# Fitting a nanobody to an ASCH domain

A tyrosine on one strand of our target offers a binder a broad aromatic ring to lean against. The rest of the site includes a loop rich in positive charge and a helical stretch that mixes aspartates with hydrophobic side chains. The target is an ASCH domain-containing protein from the TACK group of archaea, and the binder is a nanobody. Every structure and binding effect here is computed, so however believable, none is a measurement.

Target sequence: MRKMKFKLEYLKLLKMGKKRSTIRLEKKYREGEVIYLADTSGRIYGKARVSKIIEKSLNELDDVDALIDGFEDLQELKNALSNIYGEISDRQTIYIYYLDIIGWWKEPT

Starting nanobody: QVQLVESGGALVQPGGSLRLSCAASGFNSDKALMRWYRQAPGKEREWVAGMLFLTDSPSYEDSVKGRFTISRDDARNTVYLQMNSLKPEDTAVYYCNVIYRRQYWGQGTQVTVSS

Predicted complex (target, then binder):
């Protein structure tokens, strides 16, 4: 079972139900795969299933994608992506991983 | 224009059951996420349960898992929250929330669990 790593603040959003997806530049995980929810140091907090993967170009993201990903709007999401990955082309392929939380065994704090 | 209508809140005794409804109109999309939140007096609003329409997937906060069940009526754009084995700490205003083009909130329905 592989780890999916998040900033601690994003683990908090997942626990609070505000975040139901994560957006990555690489297709690393498969639909139906169960993964560990981990922080950036690899500490494990829970488990989720990858329930759906949607492939888009960056310019096809919208405010709904951002809200489900735990952001207030598309601009906040794009700022977060660029903070993580640097400058990203509008034509960059991205992957939206929808997550079904299976459970938590420690609080993201 | 999205409209949310919550119903089903009541006063019940501990151990009792309630079913809340959230009827949504003004959208037609598999991309919606409908959620239940609750807010007890003096506390922050907290997430309770959600239904992601895209995957038809329920999700639950840990303290309600096994007691609460969220379900969807596809024909009516309606989401239900079946609340069983109710406890005094479940007392709160329950809010329906939907993500569709933006975030929309209902006005809330009061659930009171008391002897």
């Amino acid at each position: 079972m592989r780890k999916m790593k998040f900033k601690l603040e994003y683990l908090k959003l997942l626990k609070m139900g505000k975040k139901r997806s994560t957006i990555r530049l690489e297709k690393k995980y498969r639909e139906g795969e169960v993964i560990y929810l981990a922080d950036t140091s690899g500490r494990i907090y829970g488990k989720a299933r990858v329930s759906k993967i949607i492939e888009k170009s960056l310019n096809e993201l919208d405010d709904v994608d951002a809200l489900i990903d735990g952001f207030e709007d598309l601009q906040e999401l794009k700022n977060a992506l660029s903070n993580i990955y640097g400058e990203i082309s509008d034509r960059q392929t991205i992957y939206i991983y929808y997550l079904d939380i299976i459970g938590w065994w420690k609080e993201p704090t | 224009q999205v409209q949310l209508v919550e119903s089903g809140g009541a006063l019940v005794q501990p151990g009792g059951s309630l079913r809340l409804s959230c009827a949504a109109s003004g959208f037609n999309s598999d991309k919606a996420l409908m959620r239940w939140y609750r807010q007890a007096p003096g506390k922050e609003r907290e997430w309770v349960a959600g239904m992601l329409f895209l995957t038809d997937s329920p999700s639950y906060e840990d303290s309600v898992k096994g007691r609460f069940t969220i379900s969807r009526d596809d024909a009516r754009n309606t989401v239900y929250l079946q609340m069983n084995s109710l406890k005094p700490e479940d007392t709160a205003v329950y809010y329906c929330n939907v993500i569709y083009r933006r975030q929309y909130w209902g006005q809330g329905t009061q659930v009171t669990v008391s002897s």

Residues are numbered sequentially along each chain, without an antibody numbering scheme. In the starting model, the nanobody's CDR2 lies against the target's Tyr98 and Lys52, while CDR1 and CDR3 meet the helical stretch. Its framework contributes too: Trp47 rests on target Met16 and Gly17, and the nanobody's Asp62 pairs with target Lys15.

Every edit is made in the nanobody, and each mutant is compared with the working design, the best one so far.

## 1. What do Gly50 to Arg and Ser59 to His do?

With these CDR2 edits, the nanobody is predicted to bind far worse. Gly50 originally grazes the target's Arg20, and Ser59 hydrogen-bonds to it. The mutant has no reliable pose, but a bulky positive side chain beside another arginine could bring both crowding and repulsion.

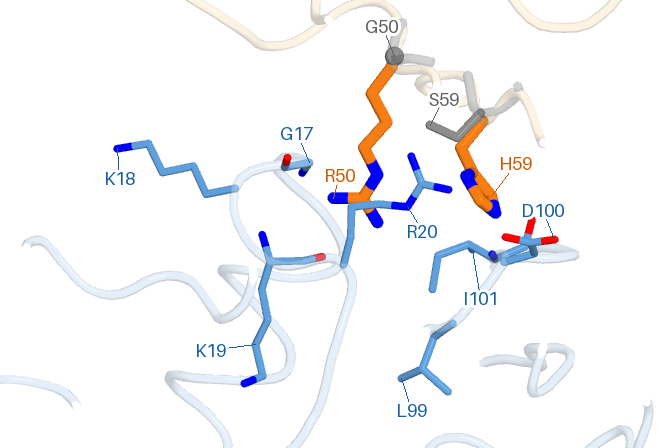
Gly50 to Arg and Ser59 to His, laid onto the earlier pose near target Lys18, Lys19 and Arg20, with old side chains gray, new ones orange and target residues blue. Throughout, dashed lines are the polar contacts of just the one model drawn; only those that persist from model to model count as bonds in the text.

## 2. How about Gly50 to His with Leu54 to Glu?

This CDR2 mutant is expected to be a much weaker binder, and it cannot be placed with confidence. Leu54 normally rests against target Lys52 and Tyr98. Glutamate could in principle pair with the lysine, but it probably makes a poorer partner for the ring. Histidine also adds bulk near target Arg20.

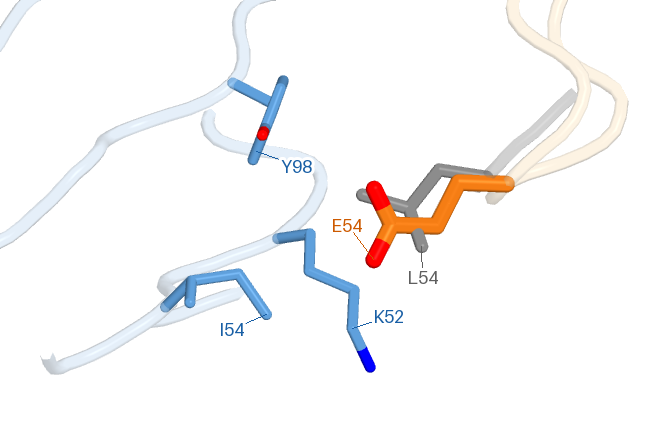
Leu54 to Glu, laid onto the earlier pose beside target Lys52 and Tyr98.

## 3. What happens with Lys31 to Trp and Leu52 to Met?

The pair, in CDR1 and CDR2 respectively, is predicted to bind far worse. Lys31 forms salt bridges with the target's Asp62 and Asp65 and lies against its Val64, while Leu52 meets target Tyr98. No convincing pose emerges. Tryptophan cannot supply the charge pairing, a plausible cost, though methionine may contribute too.

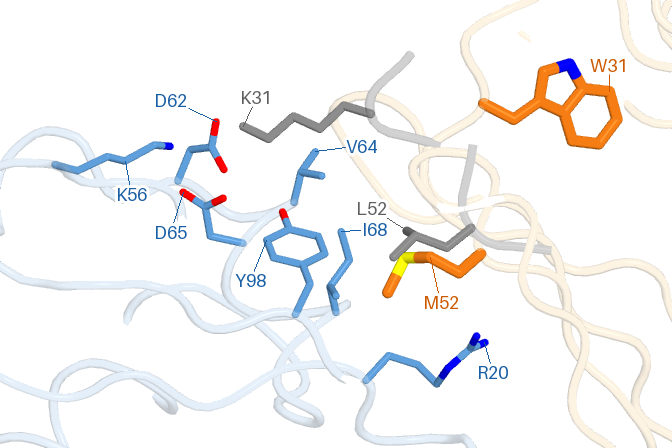
Lys31 to Trp and Leu52 to Met, with target Asp62, Val64, Asp65 and Tyr98.

## 4. And Lys31 to Tyr with Leu52 to Trp?

A much weaker binder is expected, again without a dependable pose. Tyrosine can donate a hydrogen bond, but it has no positive charge for the target's aspartates. Tryptophan may also be too large for the space that Leu52 fills beside target Tyr98.

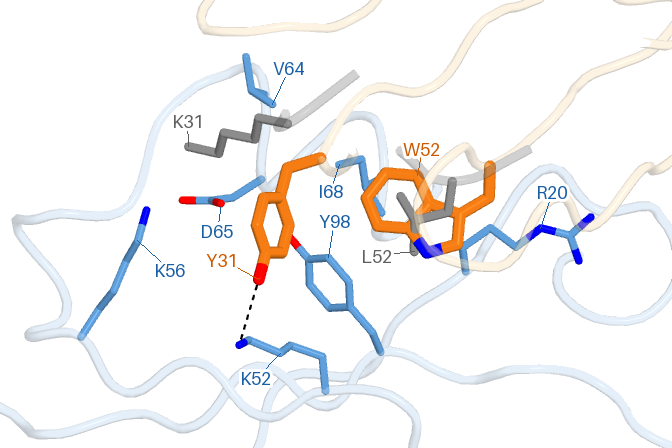
Lys31 to Tyr and Leu52 to Trp, with target Val64, Asp65 and Tyr98.

## 5. What comes of Leu54 to His and Ile99 to Asn?

This mutant is predicted to bind far worse. In CDR3, Ile99 sits against the target's Leu67 and Ile68, much as Leu54 in CDR2 sits against its Tyr98. Both edits put polar groups where hydrocarbon was packed, which may explain why the model finds no firm placement.

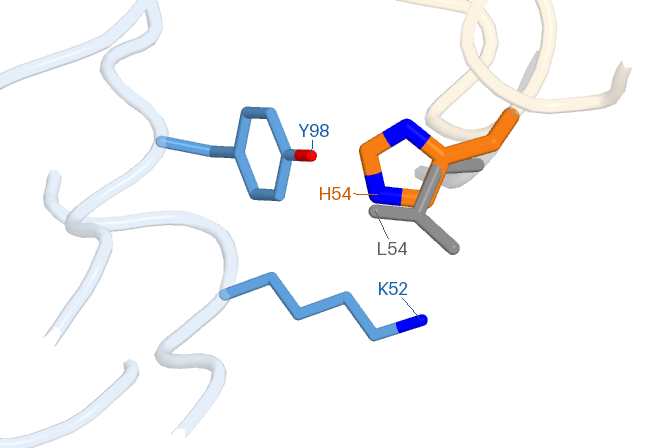
Leu54 to His beside target Lys52 and Tyr98.

## 6. How do Ile99 to Phe and Gln103 to Ile fare?

These CDR3 edits are expected to give a much weaker binder, with an uncertain pose. Gln103 only brushes target Leu67, so it has little contact to lose. Phenylalanine keeps position 99 hydrophobic, but its rigid ring may fit the target helix less well than isoleucine does.

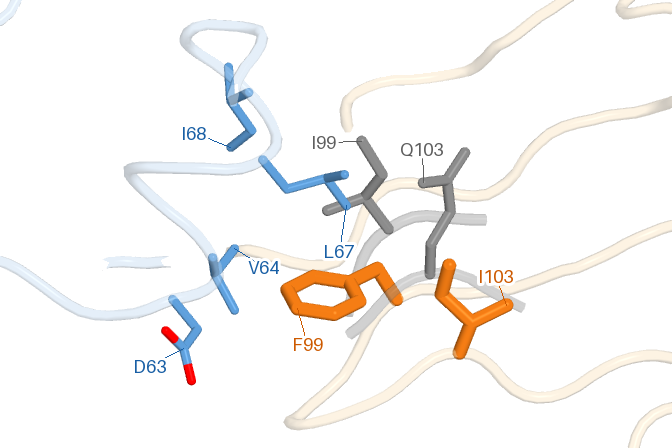
Ile99 to Phe and Gln103 to Ile, with target Val64, Leu67 and Ile68.

## 7. What about Ile99 to Leu and Tyr100 to Ala?

The mutant, altered only in CDR3, is predicted to bind worse. Leucine keeps the contact with target Leu67 but gives up the one with Ile68, a possible reason for the decline. Position 100 only skims target Val64, whether it holds tyrosine or alanine.

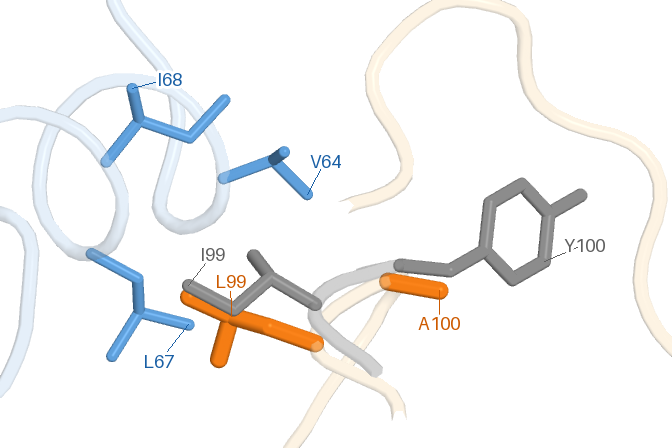
Ile99 to Leu and Tyr100 to Ala, facing target Val64, Leu67 and Ile68.

## 8. Where do Leu33 to Thr and Thr55 to Asp lead?

They lead to what is expected to be a much weaker binder. Leu33 in CDR1 leans on target Ile68, and Thr55 in CDR2 on target Ser51 and Lys52. With no trustworthy pose, we can only infer the cause: threonine shortens the reach of position 33, and aspartate brings negative charge near the target's Asp100.

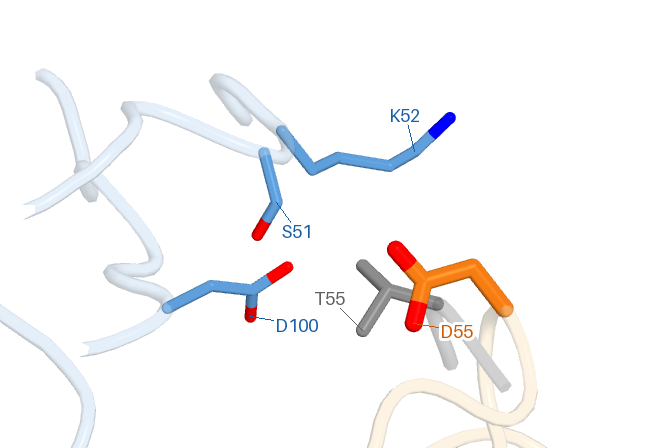
Thr55 to Asp, laid onto the earlier pose near target Ser51, Lys52 and Asp100.

## 9. What is the effect of Thr55 to Arg and Ser59 to Trp?

This CDR2 combination is predicted to bind far worse and has no settled pose. Small hydroxyl-bearing residues give way to very large ones. Arginine may crowd the target strand at Ser51 and Lys52, and tryptophan is unlikely to reproduce serine's hydrogen bond to target Arg20.

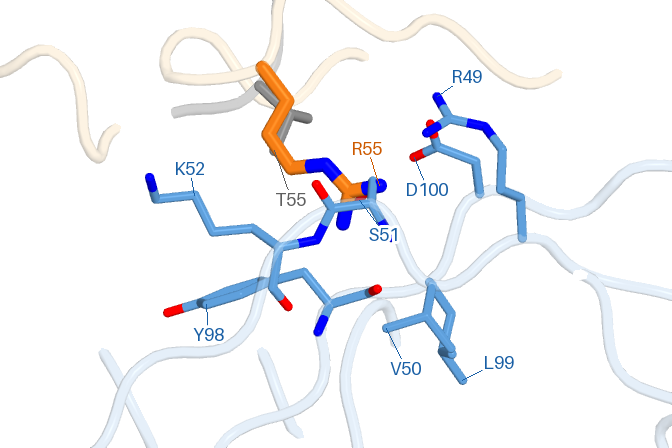
Thr55 to Arg, laid onto the earlier pose among target Ser51, Lys52, Tyr98 and Asp100.

## 10. What follows from Leu54 to Met and Tyr100 to Leu?

A weaker binder is expected. Methionine in CDR2 still lies against target Lys52 and Tyr98, and leucine in CDR3 stays at the fringe of target Val64, as tyrosine did. The unchanged contacts do not explain the drop.

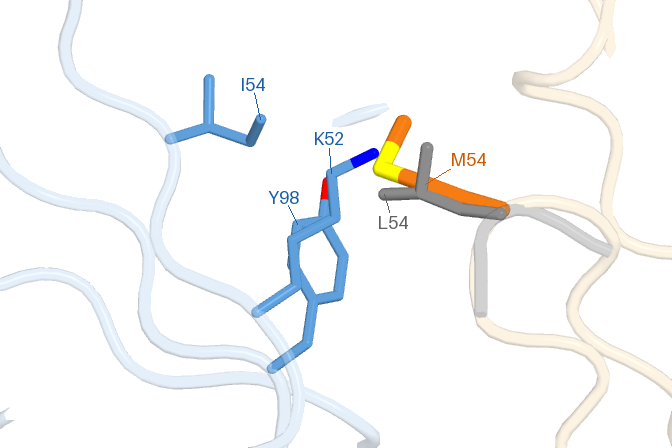
Leu54 to Met, next to target Lys52 and Tyr98.

## 11. How do Lys31 to Arg and Leu54 to Ile compare?

This mutant is predicted to bind better, and it becomes the working design. Arg31 keeps the salt bridges to target Asp62 and Asp65 and the contact with Val64, while remaining close to the like-charged Lys56. Ile54 keeps target Lys52 and Tyr98.

The gains appear nearby in CDR2, where Thr55 now meets target Tyr98 and Ser57 adds a hydrogen bond to target Arg20. The new shapes may seat the loop more snugly while preserving its chemistry, but neither edit can be credited alone.

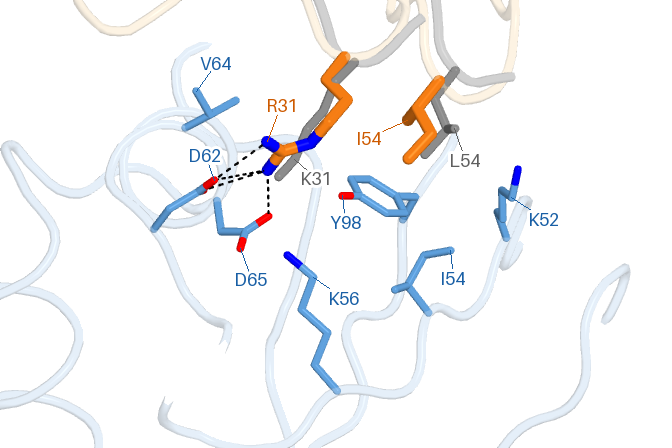
Lys31 to Arg and Leu54 to Ile, with target Lys52, Lys56, Asp62, Asp65 and Tyr98.

## 12. What do Arg31 to Phe and Leu52 to Glu bring?

The result is expected to be a much weaker binder, with no credible pose. Phenylalanine cannot form the CDR1 salt bridges. In the working design, Leu52 nestles among target Arg20, Ile68 and Tyr98, and a charge there may cost more against the hydrophobic pair than it earns from the arginine.

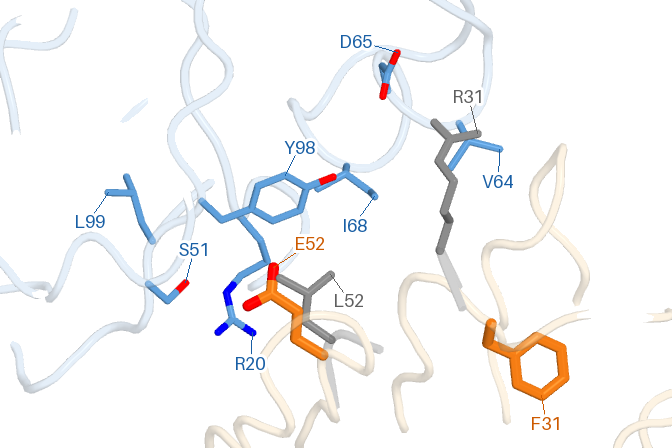
Arg31 to Phe and Leu52 to Glu, with target Arg20, Asp65, Ile68 and Tyr98.

## 13. What if we make Ile54 to Met and Ile99 to Phe?

The nanobody is predicted to bind far worse and cannot be positioned reliably. Ile54 had been packed against target Lys52 and Tyr98, and Ile99 by now against just Leu67. Both replacements are hydrophobic, which suggests that shape matters as well as oiliness.

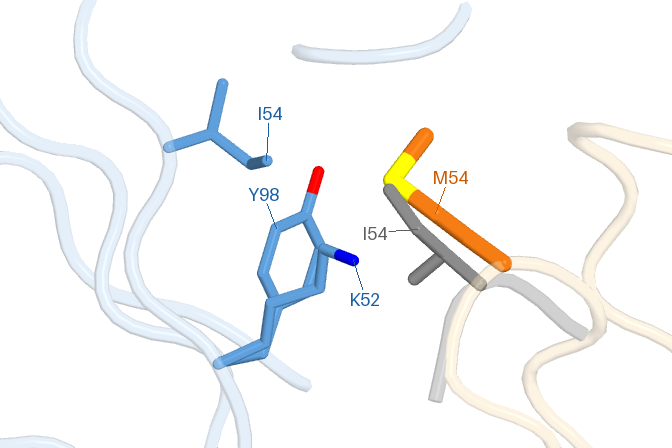
Ile54 to Met alongside target Lys52 and Tyr98.

## 14. How does CDR2 respond to Gly50 to Trp and Ile54 to Trp?

This mutant is expected to be a much weaker binder. One large ring system replaces a glycine at the edge of target Arg20, and the other a compact side chain on target Tyr98. Crowding is a reasonable guess, though there is no secure pose to check it against.

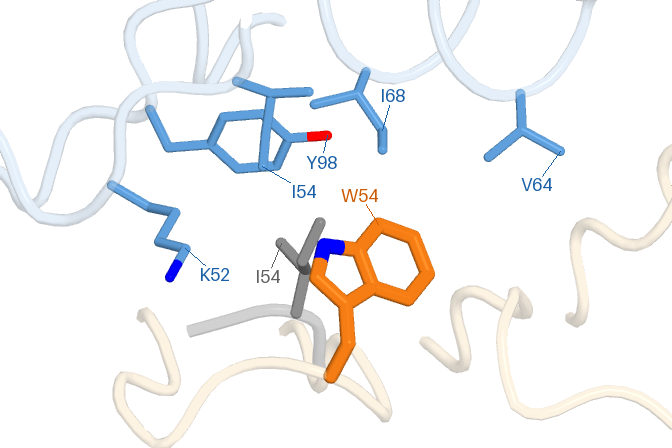
Ile54 to Trp, with target Lys52, Ile68 and Tyr98.

## 15. What changes with Arg31 to Tyr and Arg101 to Trp?

Together they are predicted to bind far worse. Tyr31 still rests on target Val64, but the salt bridges to Asp62 and Asp65 vanish. So does the close approach to target Lys56, a relief that seems too small to compensate.

In CDR3, position 101 stays on the margin of target Asp63, Val64 and Leu67. Elsewhere, the nanobody's Arg35 gains contact with target Gly17, while its Leu52 and Ser57 let go of target Arg20. Lost charge pairing is the likeliest cause, although it is not tested alone.

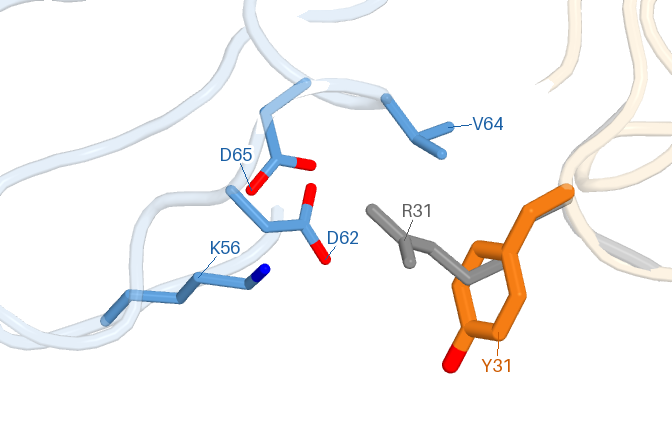
Arg31 to Tyr among target Lys56, Asp62, Val64 and Asp65.

## 16. What do Leu52 to Trp and Ser57 to Asp do?

A much weaker binder is expected from these CDR2 edits, and its pose is unclear. Ser57 hydrogen-bonds to both Arg20 and Asp100 of the target, since a hydroxyl can accept and donate. Aspartate might suit the arginine but would tend to repel Asp100, and tryptophan may overfill the space beside target Ile68.

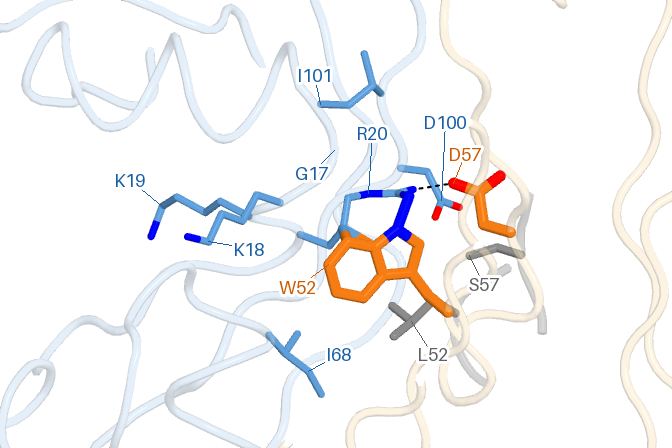
Leu52 to Trp and Ser57 to Asp, with target Arg20, Ile68 and Asp100.

## 17. How do Ile99 to Leu and Tyr100 to Ala fare alongside Arg31 and Ile54?

Here the pair is predicted to bind better, and both edits join the working design. Leu99 keeps the contact with target Leu67. Ala100 lightly brushes target Val64 and Leu67, where tyrosine had no lasting contact.

These are the edits of mutant 7, with the opposite outcome. In this background Ile99 has already left target Ile68, so leucine may have nothing to forfeit. That could remove the penalty, but the contacts say little about the gain.

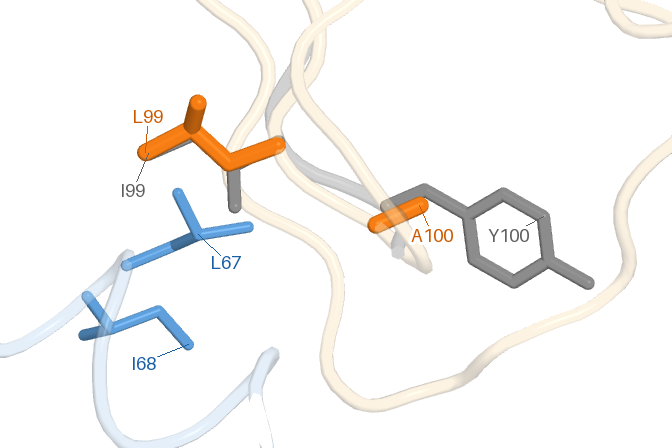
Ile99 to Leu and Tyr100 to Ala, near target Leu67 and Ile68.

## 18. What comes of Leu33 to Tyr and Arg101 to Ser?

This mutant is expected to be a stronger binder and takes over as the working design. In CDR1, Leu33 now lies against target Arg20. Tyrosine keeps that contact and adds a hydrogen bond to the backbone of target Gly17.

Ser101 remains as peripheral as the arginine was, and the nanobody's Leu52 and Ser57 lose their contacts with target Arg20. The new backbone bond is an appealing explanation, though the serine edit may share the credit.

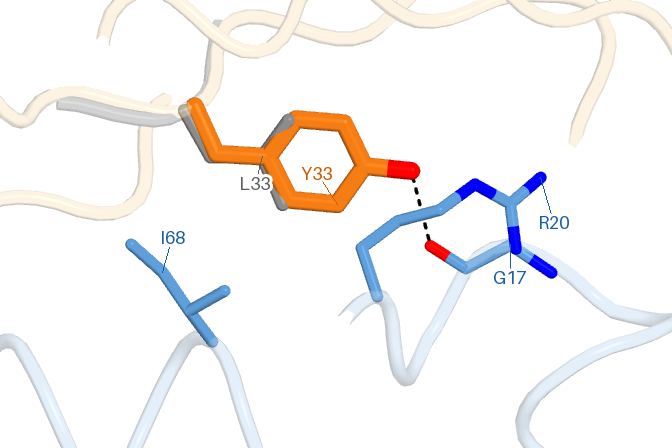
Leu33 to Tyr, with target Gly17, Arg20 and Ile68.

## 19. What happens with Arg31 to Lys and Tyr33 to His?

With these CDR1 edits, the nanobody is predicted to bind far worse. Lysine keeps the same target partners as arginine, salt bridges included. Histidine still rests on target Arg20 but loses the bond to Gly17, probably because it is shorter than tyrosine. That points toward position 33, although the return to lysine may also cost something.

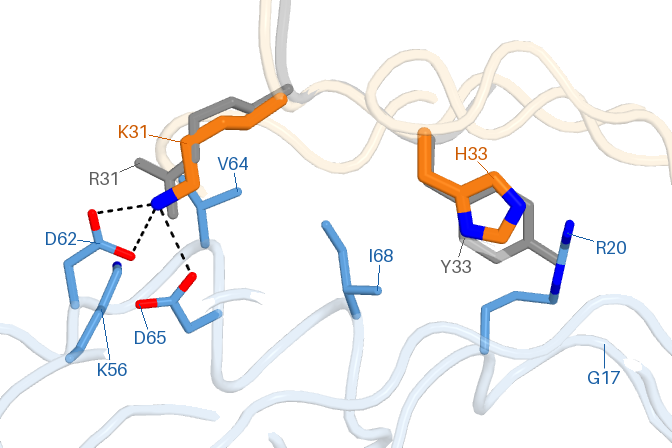
Arg31 to Lys and Tyr33 to His, with target Gly17, Arg20, Asp62 and Asp65.

## What does this target want from a binder?

The best design is mutant 18, which carries Lys31 to Arg, Leu33 to Tyr, Leu54 to Ile, Ile99 to Leu, Tyr100 to Ala and Arg101 to Ser. It is predicted to bind far better than the starting nanobody, with a confidently modelled interface.

Final nanobody: QVQLVESGGALVQPGGSLRLSCAASGFNSDRAYMRWYRQAPGKEREWVAGMLFITDSPSYEDSVKGRFTISRDDARNTVYLQMNSLKPEDTAVYYCNVLASRQYWGQGTQVTVSS

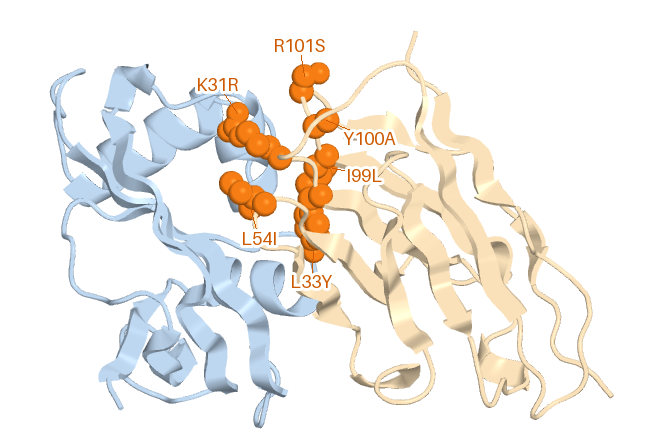
The whole final complex, with the target pale blue, the nanobody pale orange and side chains that differ from the start as orange spheres.

The predictions favor a positive side chain at nanobody position 31, arginine in the best design, to pair with target Asp62 and Asp65. At 33 they favor tyrosine, which lies on target Arg20 and reaches the backbone of Gly17, where the nanobody's Arg35 also hydrogen-bonds.

They also favor branched aliphatic residues for packing: Leu52 on target Ile68, Ile54 on target Lys52 and Tyr98, and Leu99 on target Leu67. Small hydroxyl-bearing residues complete CDR2, with Thr55 against the target strands, Ser57 bonded to target Asp100 and Ser59 to target Arg20. The framework's Trp47 and Asp62 keep their original contacts, and small residues suffice at the peripheral positions 100 and 101.

The models argue against aromatics at 31, anything bulky in place of Gly50, large or charged replacements along CDR2, and asparagine or phenylalanine at 99. Since the edits all come in pairs, each warning rests on combinations. Overall, the predictions favor keeping the charge pairing and compact packing intact, and judging each small change of shape in the design that will carry it.